User: The target is a bacterial protein containing a methylated-DNA-[protein]-cysteine S-methyltransferase DNA-binding domain.

Target sequence: MFNLSGQVFKVVRKIPRGGFLTYKEVARLANRPRAWRAVGNILNKNPDFKTIPCHRVIRSDGEIGGYRYGAKRKIALLKKEGIIINSNGKITFRPPK

Starting nanobody, numbered sequentially along the chain: QVQLVESGGGLVQAGGSLRLSCAASGFSVIFFNMAWYRQAPGKEREWVAAILAGGGGTKYADSVKGRFTISRDNAKNTVYLQMNSLKPEDTAVYYCYVKYGREYWGQGTQVTVSA

The two are predicted to dock like this:
């Protein structure tokens, strides 16, 4: 859908370094709450990965999800931004001591 | 300037309910994992609940599961802790927490549950 791609990229551009959203939440914020699979497809075809941080979009179950340049690259970018990812490749909350 | 301000604490009888609020500024709560902690007199601070960024879900300590609910209102940039079926053991200062680069804590809000 023409407006969906534009709305998805508009939402994803707002995700700051160290933050993230899920595919479902991106779809919801793009006003198409049931279209999370389409969000994944749209982000896979991201025309400007340097300015649109699609690596900051993950699955609602905490799995990293796909990335044009591979899951290892996505994990490396997320870790560099301070996001905690466990040995199973899932984003997790780890409370401080 | 990242800031977290808790409110909503007070005195309540056992079995009662309270809703705590953590008003955030300097960042948008939707993008970051946020949590509630509590510290009872003479005890170490303990984790209570977390809400994961961007629809990633919620997590709870075993001692509060089924009684407490963490939630977020993005328009108000606020995280809530709904506390039901309160017990005297829930008496503590409750703190809001975020890691936004470094760790930030609120000033705390006192919850006192009388028998």
């Amino acid at each position: 859908m023409f407006n969906l791609s534009g709305q998805v990229f508009k939402v994803v551009r707002k995700i700051p370094r160290g933050g993230f959203l899920t595919y479902k939440e991106v779809a919801r914020l793009a006003n198409r709450p049931r279209a999370w699979r389409a969000v994944g497809n749209i982000l896979n075809k991201n025309p400007d990965f340097k300015t649109i941080p699609c690596h900051r979009v993950i699955r609602s179950d905490g799995e990293i999800g796909g990335y044009r340049y591979g899951a290892k690259r996505k994990i490396a970018l997320l870790k560099k931004e301070g996001i905690i990812i466990n040995s199973n490749g899932k984003i997790t909350f780890r409370p401080p001591k | 300037q990242v800031q977290l301000v808790e409110s909503g604490g007070g005195l309540v009888q056992a079995g009662g309910s309270l809703r705590l609020s953590c008003a955030a500024s300097g960042f948008s709560v939707i993008f970051f994992n946020m949590a509630w902690y509590r510290q009872a007199p003479g005890k170490e601070r303990e984790w209570v609940a977390a809400i994961l960024a961007g629809g990633g879900g919620t997590k709870y300590a075993d001692s509060v599961k089924g009684r407490f609910t963490i939630s977020r209102d993005n328009a108000k940039n606020t995280v809530y802790l709904q506390m039901n079926s309160l017990k005297p053991e829930d008496t503590a200062v409750y703190y809001c927490y975020v890691k936004y680069g470094r760790e930030y804590w609120g000033q705390g809000t006192q919850v006192t549950v009388s028998a």

Expert: Every structure and outcome here comes from computational prediction, not from an assay.

User: The first trial is G54R/G56S/Y97K. In the binder's CDR2, Gly54 hydrogen-bonds through its backbone to target Thr22, and Gly56 grazes Thr22 and Ser60. CDR3's Tyr97 rests on target Phe93 and Pro96. True or false: predicted affinity rises.

Expert: False; it falls sharply, and no reliable binding arrangement emerges. Arginine may crowd the close approach to target Thr22, and lysine gives up an aromatic surface, but their effects cannot be separated.

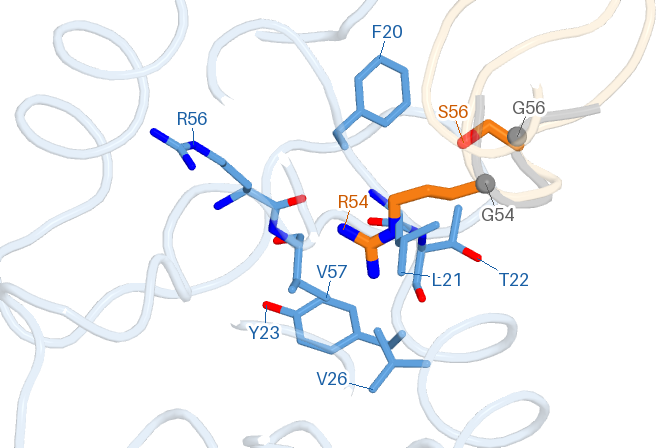
G54R/G56S laid onto the earlier pose near target Phe20, Leu21 and Thr22, with old side chains gray, new ones orange and target residues blue. Throughout, dashed lines are the polar contacts of just the one model drawn; the text counts only contacts that most of the models share.

User: Next is F31N/L52I. CDR1's Phe31 lies against target Lys14, Ile15, Pro16 and Leu21, with a backbone hydrogen bond to Phe20. Binder Leu52 touches target Phe93. Would predicted binding suffer?

Expert: Yes, badly, so the starting design stays. Asn31 keeps the backbone bond but packs only against target Pro16, while Ile52 touches target Phe20 and Phe93. Losing a large ring from a mostly nonpolar patch is the likelier cause.

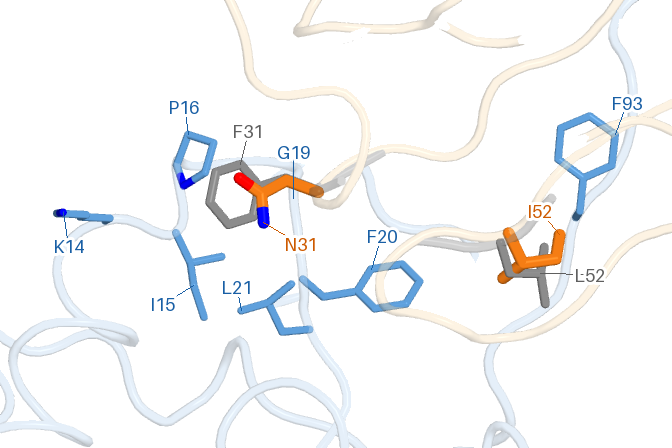
F31N/L52I with target Ile15, Pro16, Leu21 and Phe93.

User: Binder Phe32 covers target Pro16, Gly18 and Gly19, and binder Gly54 bonds to target Thr22. With F32S/G54R, would the modelled hold be firmer?

Expert: No, far weaker, with no dependable pose. Serine is probably too small to cover that loop, though Arg54 could also be responsible.

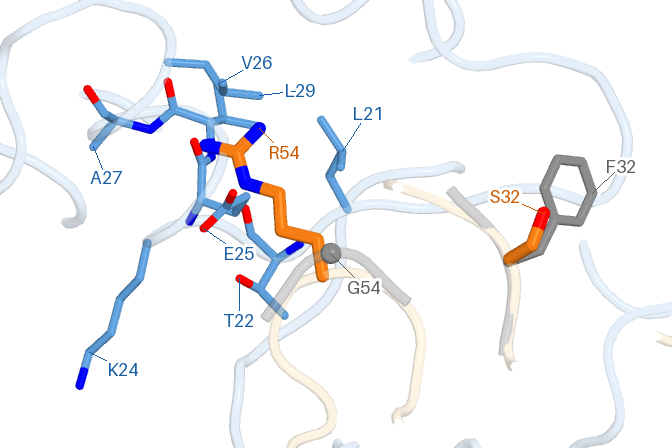
F32S/G54R laid onto the earlier pose near target Leu21, Thr22 and Glu25.

User: L52I/G54R/G55S alters binder Leu52 on target Phe93, Gly54 at target Thr22, and Gly55, which brushes target Thr22 and Ser60. Is the prediction favourable or unfavourable?

Expert: Strongly unfavourable, and the complex again cannot be placed with confidence. Every variant with Arg54 has fared this way so far, suggesting little room there, although it never appears alone.

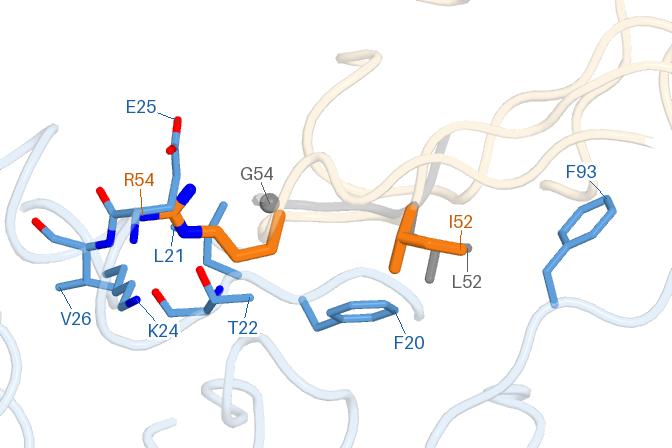
L52I and G54R laid onto the earlier pose near target Phe20, Thr22 and Phe93.

User: I30Y/G54I replaces binder Ile30, which contacts target Leu21 and Glu25, and Gly54 beside target Thr22. True or false: computed affinity increases.

Expert: False; it drops steeply, leaving no trustworthy pose. An uncharged side chain at 54 does no better, which points toward bulk or lost flexibility, but the larger Tyr30 may contribute.

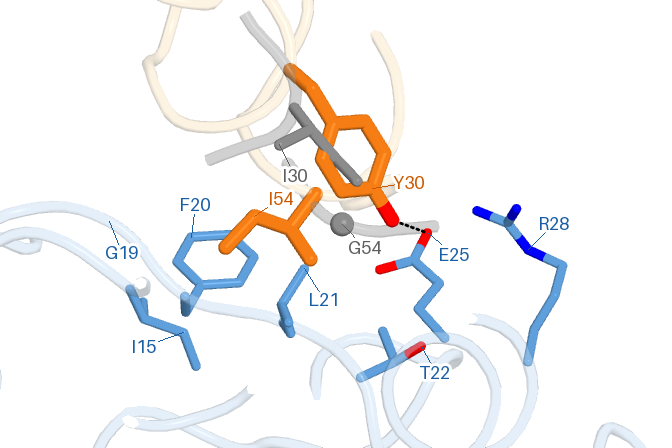
I30Y/G54I with target Leu21, Thr22, Glu25 and Arg28.

User: Binder Phe32 sits on the target's Pro16 loop, and Gly55 skims target Thr22 and Ser60. If F32Y/G55I were made, would predicted binding suffer?

Expert: Yes, severely. Tyr32 keeps its packing and adds a hydrogen bond to the backbone of target Arg17, and Ile55 presses on target Thr22 and Ser60. However, binder Gly54 loses its bonds to Thr22, so the added bulk may displace CDR2.

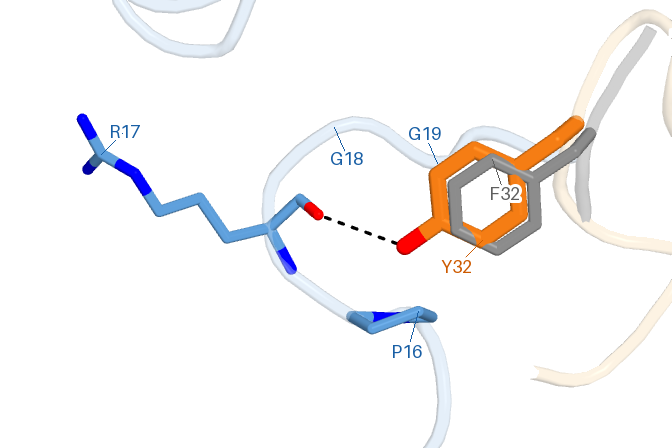
F32Y with target Pro16, Arg17, Gly18 and Gly19.

User: Binder Leu52 meets target Phe93, while Gly57 has no stable contact. Would L52R/G57S give a firmer predicted hold?

Expert: No, a weaker one. Arg52 still touches target Phe93 and bonds to the backbone of target Ser60, while Ser57 grazes Phe93. Binder Lys59 and Lys99 gain contacts, but Ala35 leaves target Phe93 and Gly54 loses its bonds to target Thr22. The long arginine may force a less suitable fit.

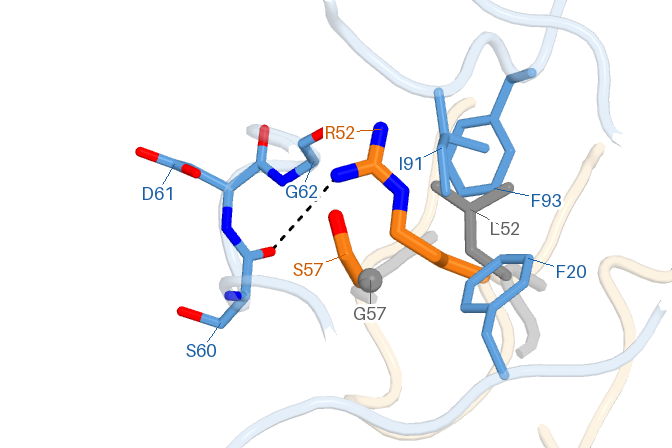
L52R/G57S with target Phe20, Ser60 and Phe93.

User: F31V/G55L changes binder Phe31, on the target patch around Ile15 and Leu21, and Gly55, at the edge of target Thr22 and Ser60. Favourable or unfavourable in the model?

Expert: Very unfavourable, with no convincing pose. Valine is nonpolar but probably too short to stand in for the ring, and Leu55 may disturb CDR2 as well.

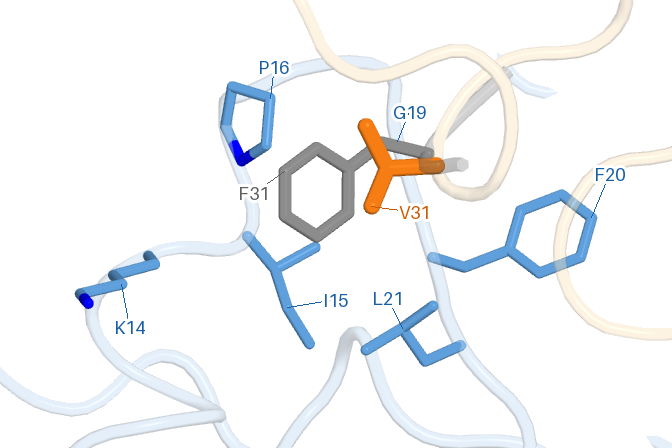
F31V with target Lys14, Ile15, Pro16 and Leu21.

User: L52Q/G55L replaces binder Leu52 on target Phe93 and the lightly touching Gly55. True or false: expected affinity goes up.

Expert: False; it goes far down. Gln52 stays on target Phe93, and Leu55 packs against target Thr22 and Ser60, its backbone bonding to Glu25. Yet binder Gly54 loses its bonds and Ala35 its contact with Phe93, as though the new contacts distort the surrounding fit.

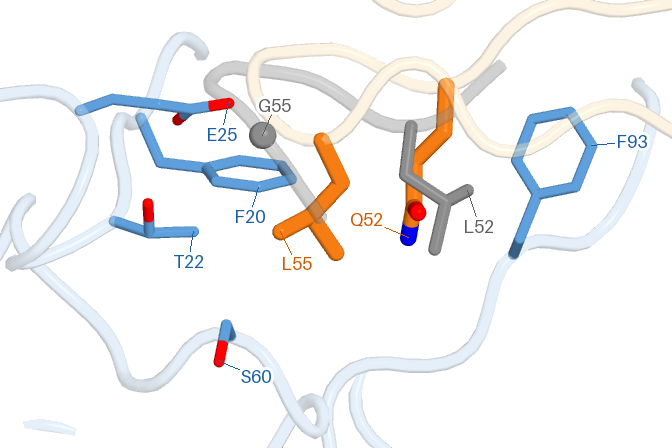
L52Q/G55L with target Thr22, Glu25, Ser60 and Phe93.

User: Binder Gly55 lies near target Thr22, and Tyr97 rests on target Phe93 and Pro96. Would G55S/Y97D hurt modelled binding?

Expert: Yes, it would. Ser55 only grazes target Thr22 and Glu25, and Asp97 makes no lasting contact. Binder Asn33 leaves target Phe93, and the Gly54 bonds disappear. A short acid seems a poor partner for two nonpolar rings, and even serine may unsettle the turn.

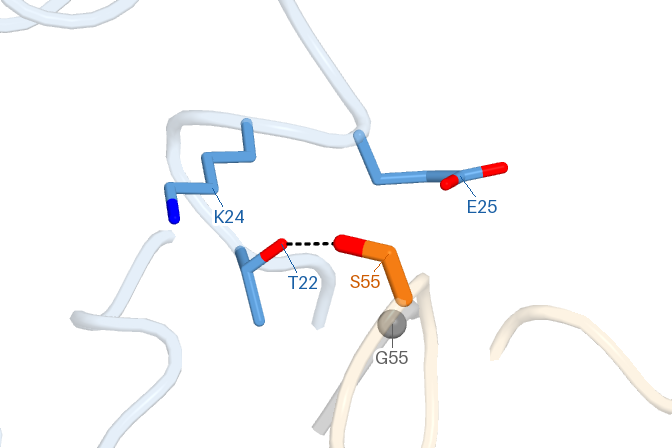
G55S with target Thr22, Lys24 and Glu25.

User: Binder Ser28 has no regular contact, and Gly56 just reaches target Thr22 and Ser60. With S28L/G56I, is the hold predicted to be firmer?

Expert: Yes, firmer, and this becomes the best design so far. Ile56 nestles among target Phe20, Thr22, Ile58, Gly62 and Ile91, while Leu28 stays off the target. Filling that largely nonpolar hollow probably outweighs the loss of binder Gly54's backbone-to-backbone bond and Asn33's contact with target Phe93.

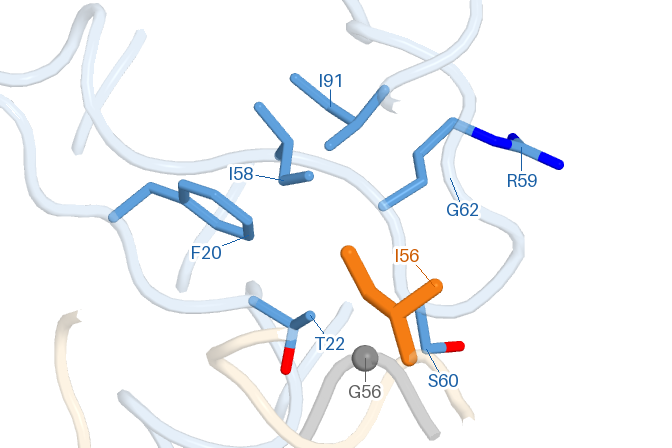
G56I with target Phe20, Thr22, Ile58, Gly62 and Ile91.

User: On that design comes V29I/L52I/Y100N. Of these binder residues, only Leu52 steadily touches the target, at Phe93. Is the computed effect favourable or unfavourable?

Expert: Favourable, and all three substitutions carry forward. Ile52 remains on target Phe93, Ile29 and Asn100 make no stable contact, and some packing elsewhere is lost, so the contacts do not explain the gain. It does suggest that L52I was not the main problem in its earlier combinations.

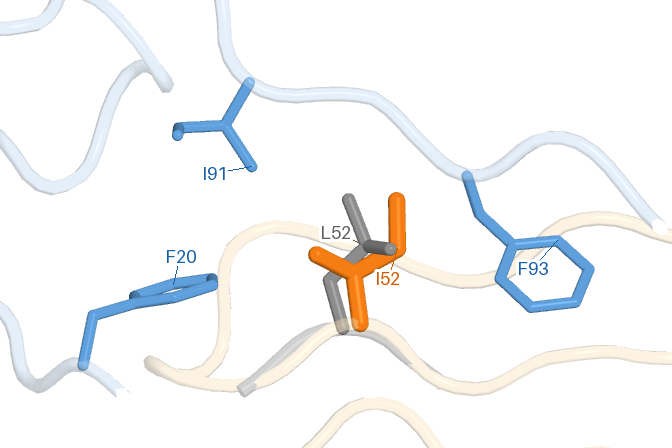
L52I with target Phe20, Ile91 and Phe93.

User: Binder Gly54 now just brushes target Phe20, Thr22 and Glu25, while Ile56 contacts target Phe20, Thr22, Ile58, Ser60 and Gly62. True or false: G54R/I56T raises predicted affinity.

Expert: False; it falls a long way. Arg54 reaches target Glu25 but sits close to the like-charged target Arg28, and Thr56 retains only target Ser60. Repulsion and an emptied hollow are both plausible causes, despite some new packing by binder Asn33 and Tyr37.

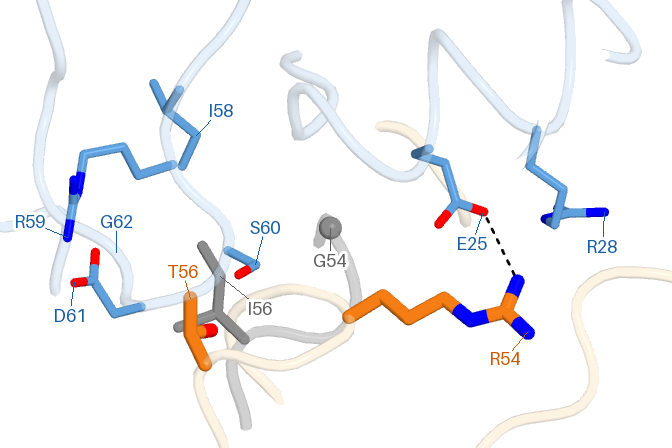
G54R/I56T with target Glu25, Arg28, Ile58 and Ser60.

User: Binder Ile52 leans on target Phe93, and Ala53 on target Phe20. If I52T/A53S were made, would predicted binding suffer?

Expert: Yes, greatly. Thr52 loses steady contact, while Ser53 stays on target Phe20. Both substitutions put hydroxyls beside aromatic rings, which probably prefer nonpolar neighbours.

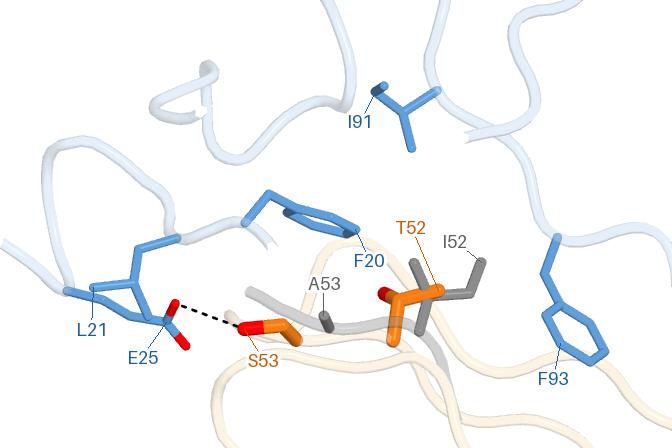
I52T/A53S with target Phe20, Ile91 and Phe93.

User: I52R/I56G replaces the binder's isoleucines on target Phe93 and in the hollow by target Phe20. Would the modelled grip be firmer?

Expert: No, less firm. Arg52 keeps target Phe93 and bonds to the backbone of target Ile91, but Gly56 only skims target Thr22 and Ser60. Binder Trp47 also leaves Phe93. Small gains elsewhere apparently cannot compensate, which fits the idea that the hollow needs filling.

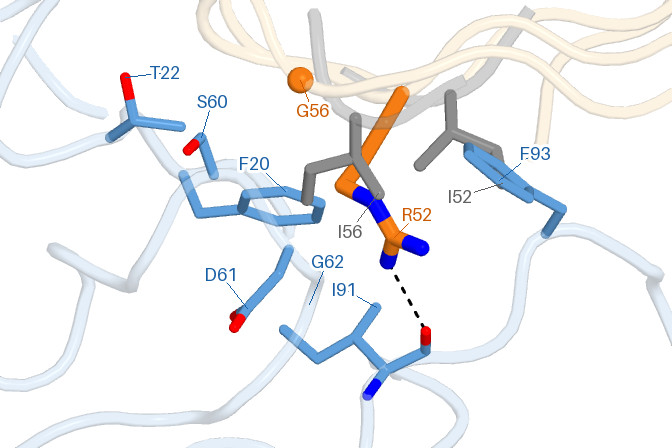
I52R/I56G with target Phe20, Thr22, Ile91 and Phe93.

User: In the best design so far, binder Phe32 covers the target's Pro16 loop, Gly55 grazes target Glu25, and Tyr97 contacts target Pro96. Is F32Y/G55H/Y97H predicted to be favourable or unfavourable?

Expert: Unfavourable. Tyr32 packs as phenylalanine does, His55 finds no steady partner, and His97 hardly reaches target Pro96. Weaker packing at 97 or lost flexibility at 55 could account for it.

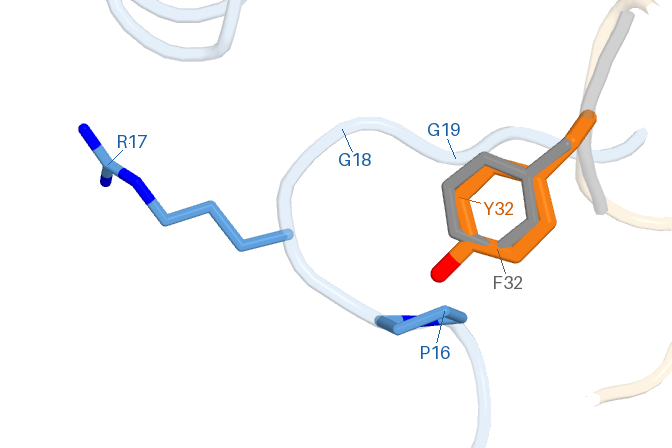
F32Y with target Pro16, Arg17, Gly18 and Gly19.

User: I52V/G54S changes binder Ile52 on target Phe93 and Gly54, lightly touching target Phe20, Thr22 and Glu25. True or false: computed affinity improves.

Expert: False; it declines. Ser54 packs against target Leu21 and Thr22 and hydrogen-bonds to Thr22, but Val52 loses target Phe93 and only grazes target Phe20 and Ile91. Valine may be too short, or the turn may need glycine despite the new bonds.

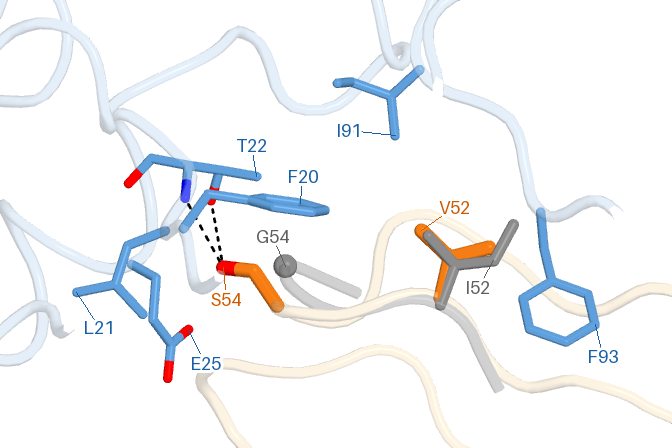
I52V/G54S with target Leu21, Thr22, Ile91 and Phe93.

User: Binder Phe31 contacts target Lys14, Ile15, Pro16 and Leu21 and bonds to the Phe20 backbone, while CDR3's Glu103 touches target Pro96. Would F31Y/E103L harm predicted binding?

Expert: No, it is predicted to improve, and both substitutions are kept. Tyr31 preserves the backbone bond and all the packing except with target Lys14, while Leu103 makes no lasting contact. Keeping a ring at 31 probably protects that patch, but no new contact explains the gain, and neither substitution can be credited alone.

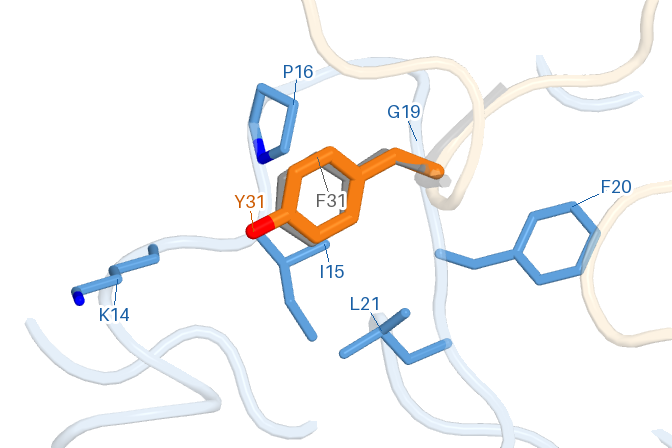
F31Y with target Lys14, Ile15, Pro16, Phe20 and Leu21.

User: Which design is best overall?

Expert: That last one, carrying S28L/V29I/F31Y/L52I/G56I/Y100N/E103L. It is predicted to bind far better than the start, with a confidently modelled interface.

Final sequence: QVQLVESGGGLVQAGGSLRLSCAASGFLIIYFNMAWYRQAPGKEREWVAAIIAGGIGTKYADSVKGRFTISRDNAKNTVYLQMNSLKPEDTAVYYCYVKNGRLYWGQGTQVTVSA

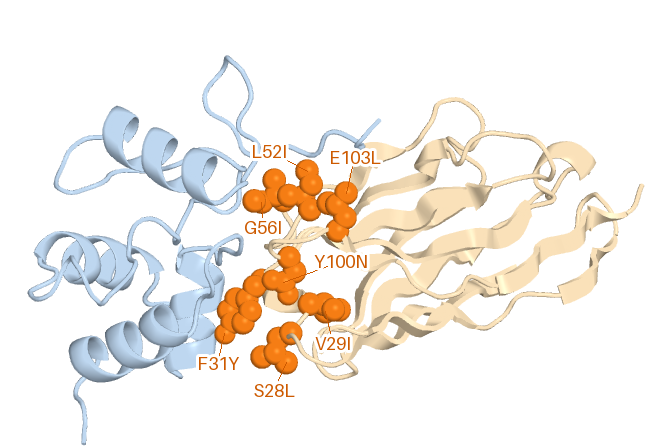
The whole final complex, with the target pale blue, the binder pale orange and side chains that differ from the start as orange spheres.

User: What does this target want from a binder?

Expert: The predictions favour nonpolar coverage around target Phe20 and Phe93. In CDR1, that means aromatic rings at 31, against target Ile15, Pro16 and Leu21, and at 32, over target Pro16, Gly18 and Gly19, with a backbone bond from 31 to target Phe20. In CDR2, they favour alanine at 53, glycines at 54 and 55, and isoleucine at 56 filling the hollow between target Phe20 and Ile58.

Binder Ala35, Trp47, Ala50 and Tyr97 surround target Phe93, and Tyr37 and Tyr97 meet target Pro96. Position 52 seems to suit leucine or isoleucine. In the final model, Ile52 rests on target Thr92, while binder Lys59 hydrogen-bonds to Thr92 and the Phe93 backbone.

The predictions disfavour losing the rings at 31 and 32, replacing Tyr97, making 52 or 56 smaller or polar, and adding side chains at 54 or 55, especially arginine near target Arg28. Extra hydrogen bonds repeatedly fail to rescue such designs. Since every trial combines substitutions, each single-position preference remains an inference.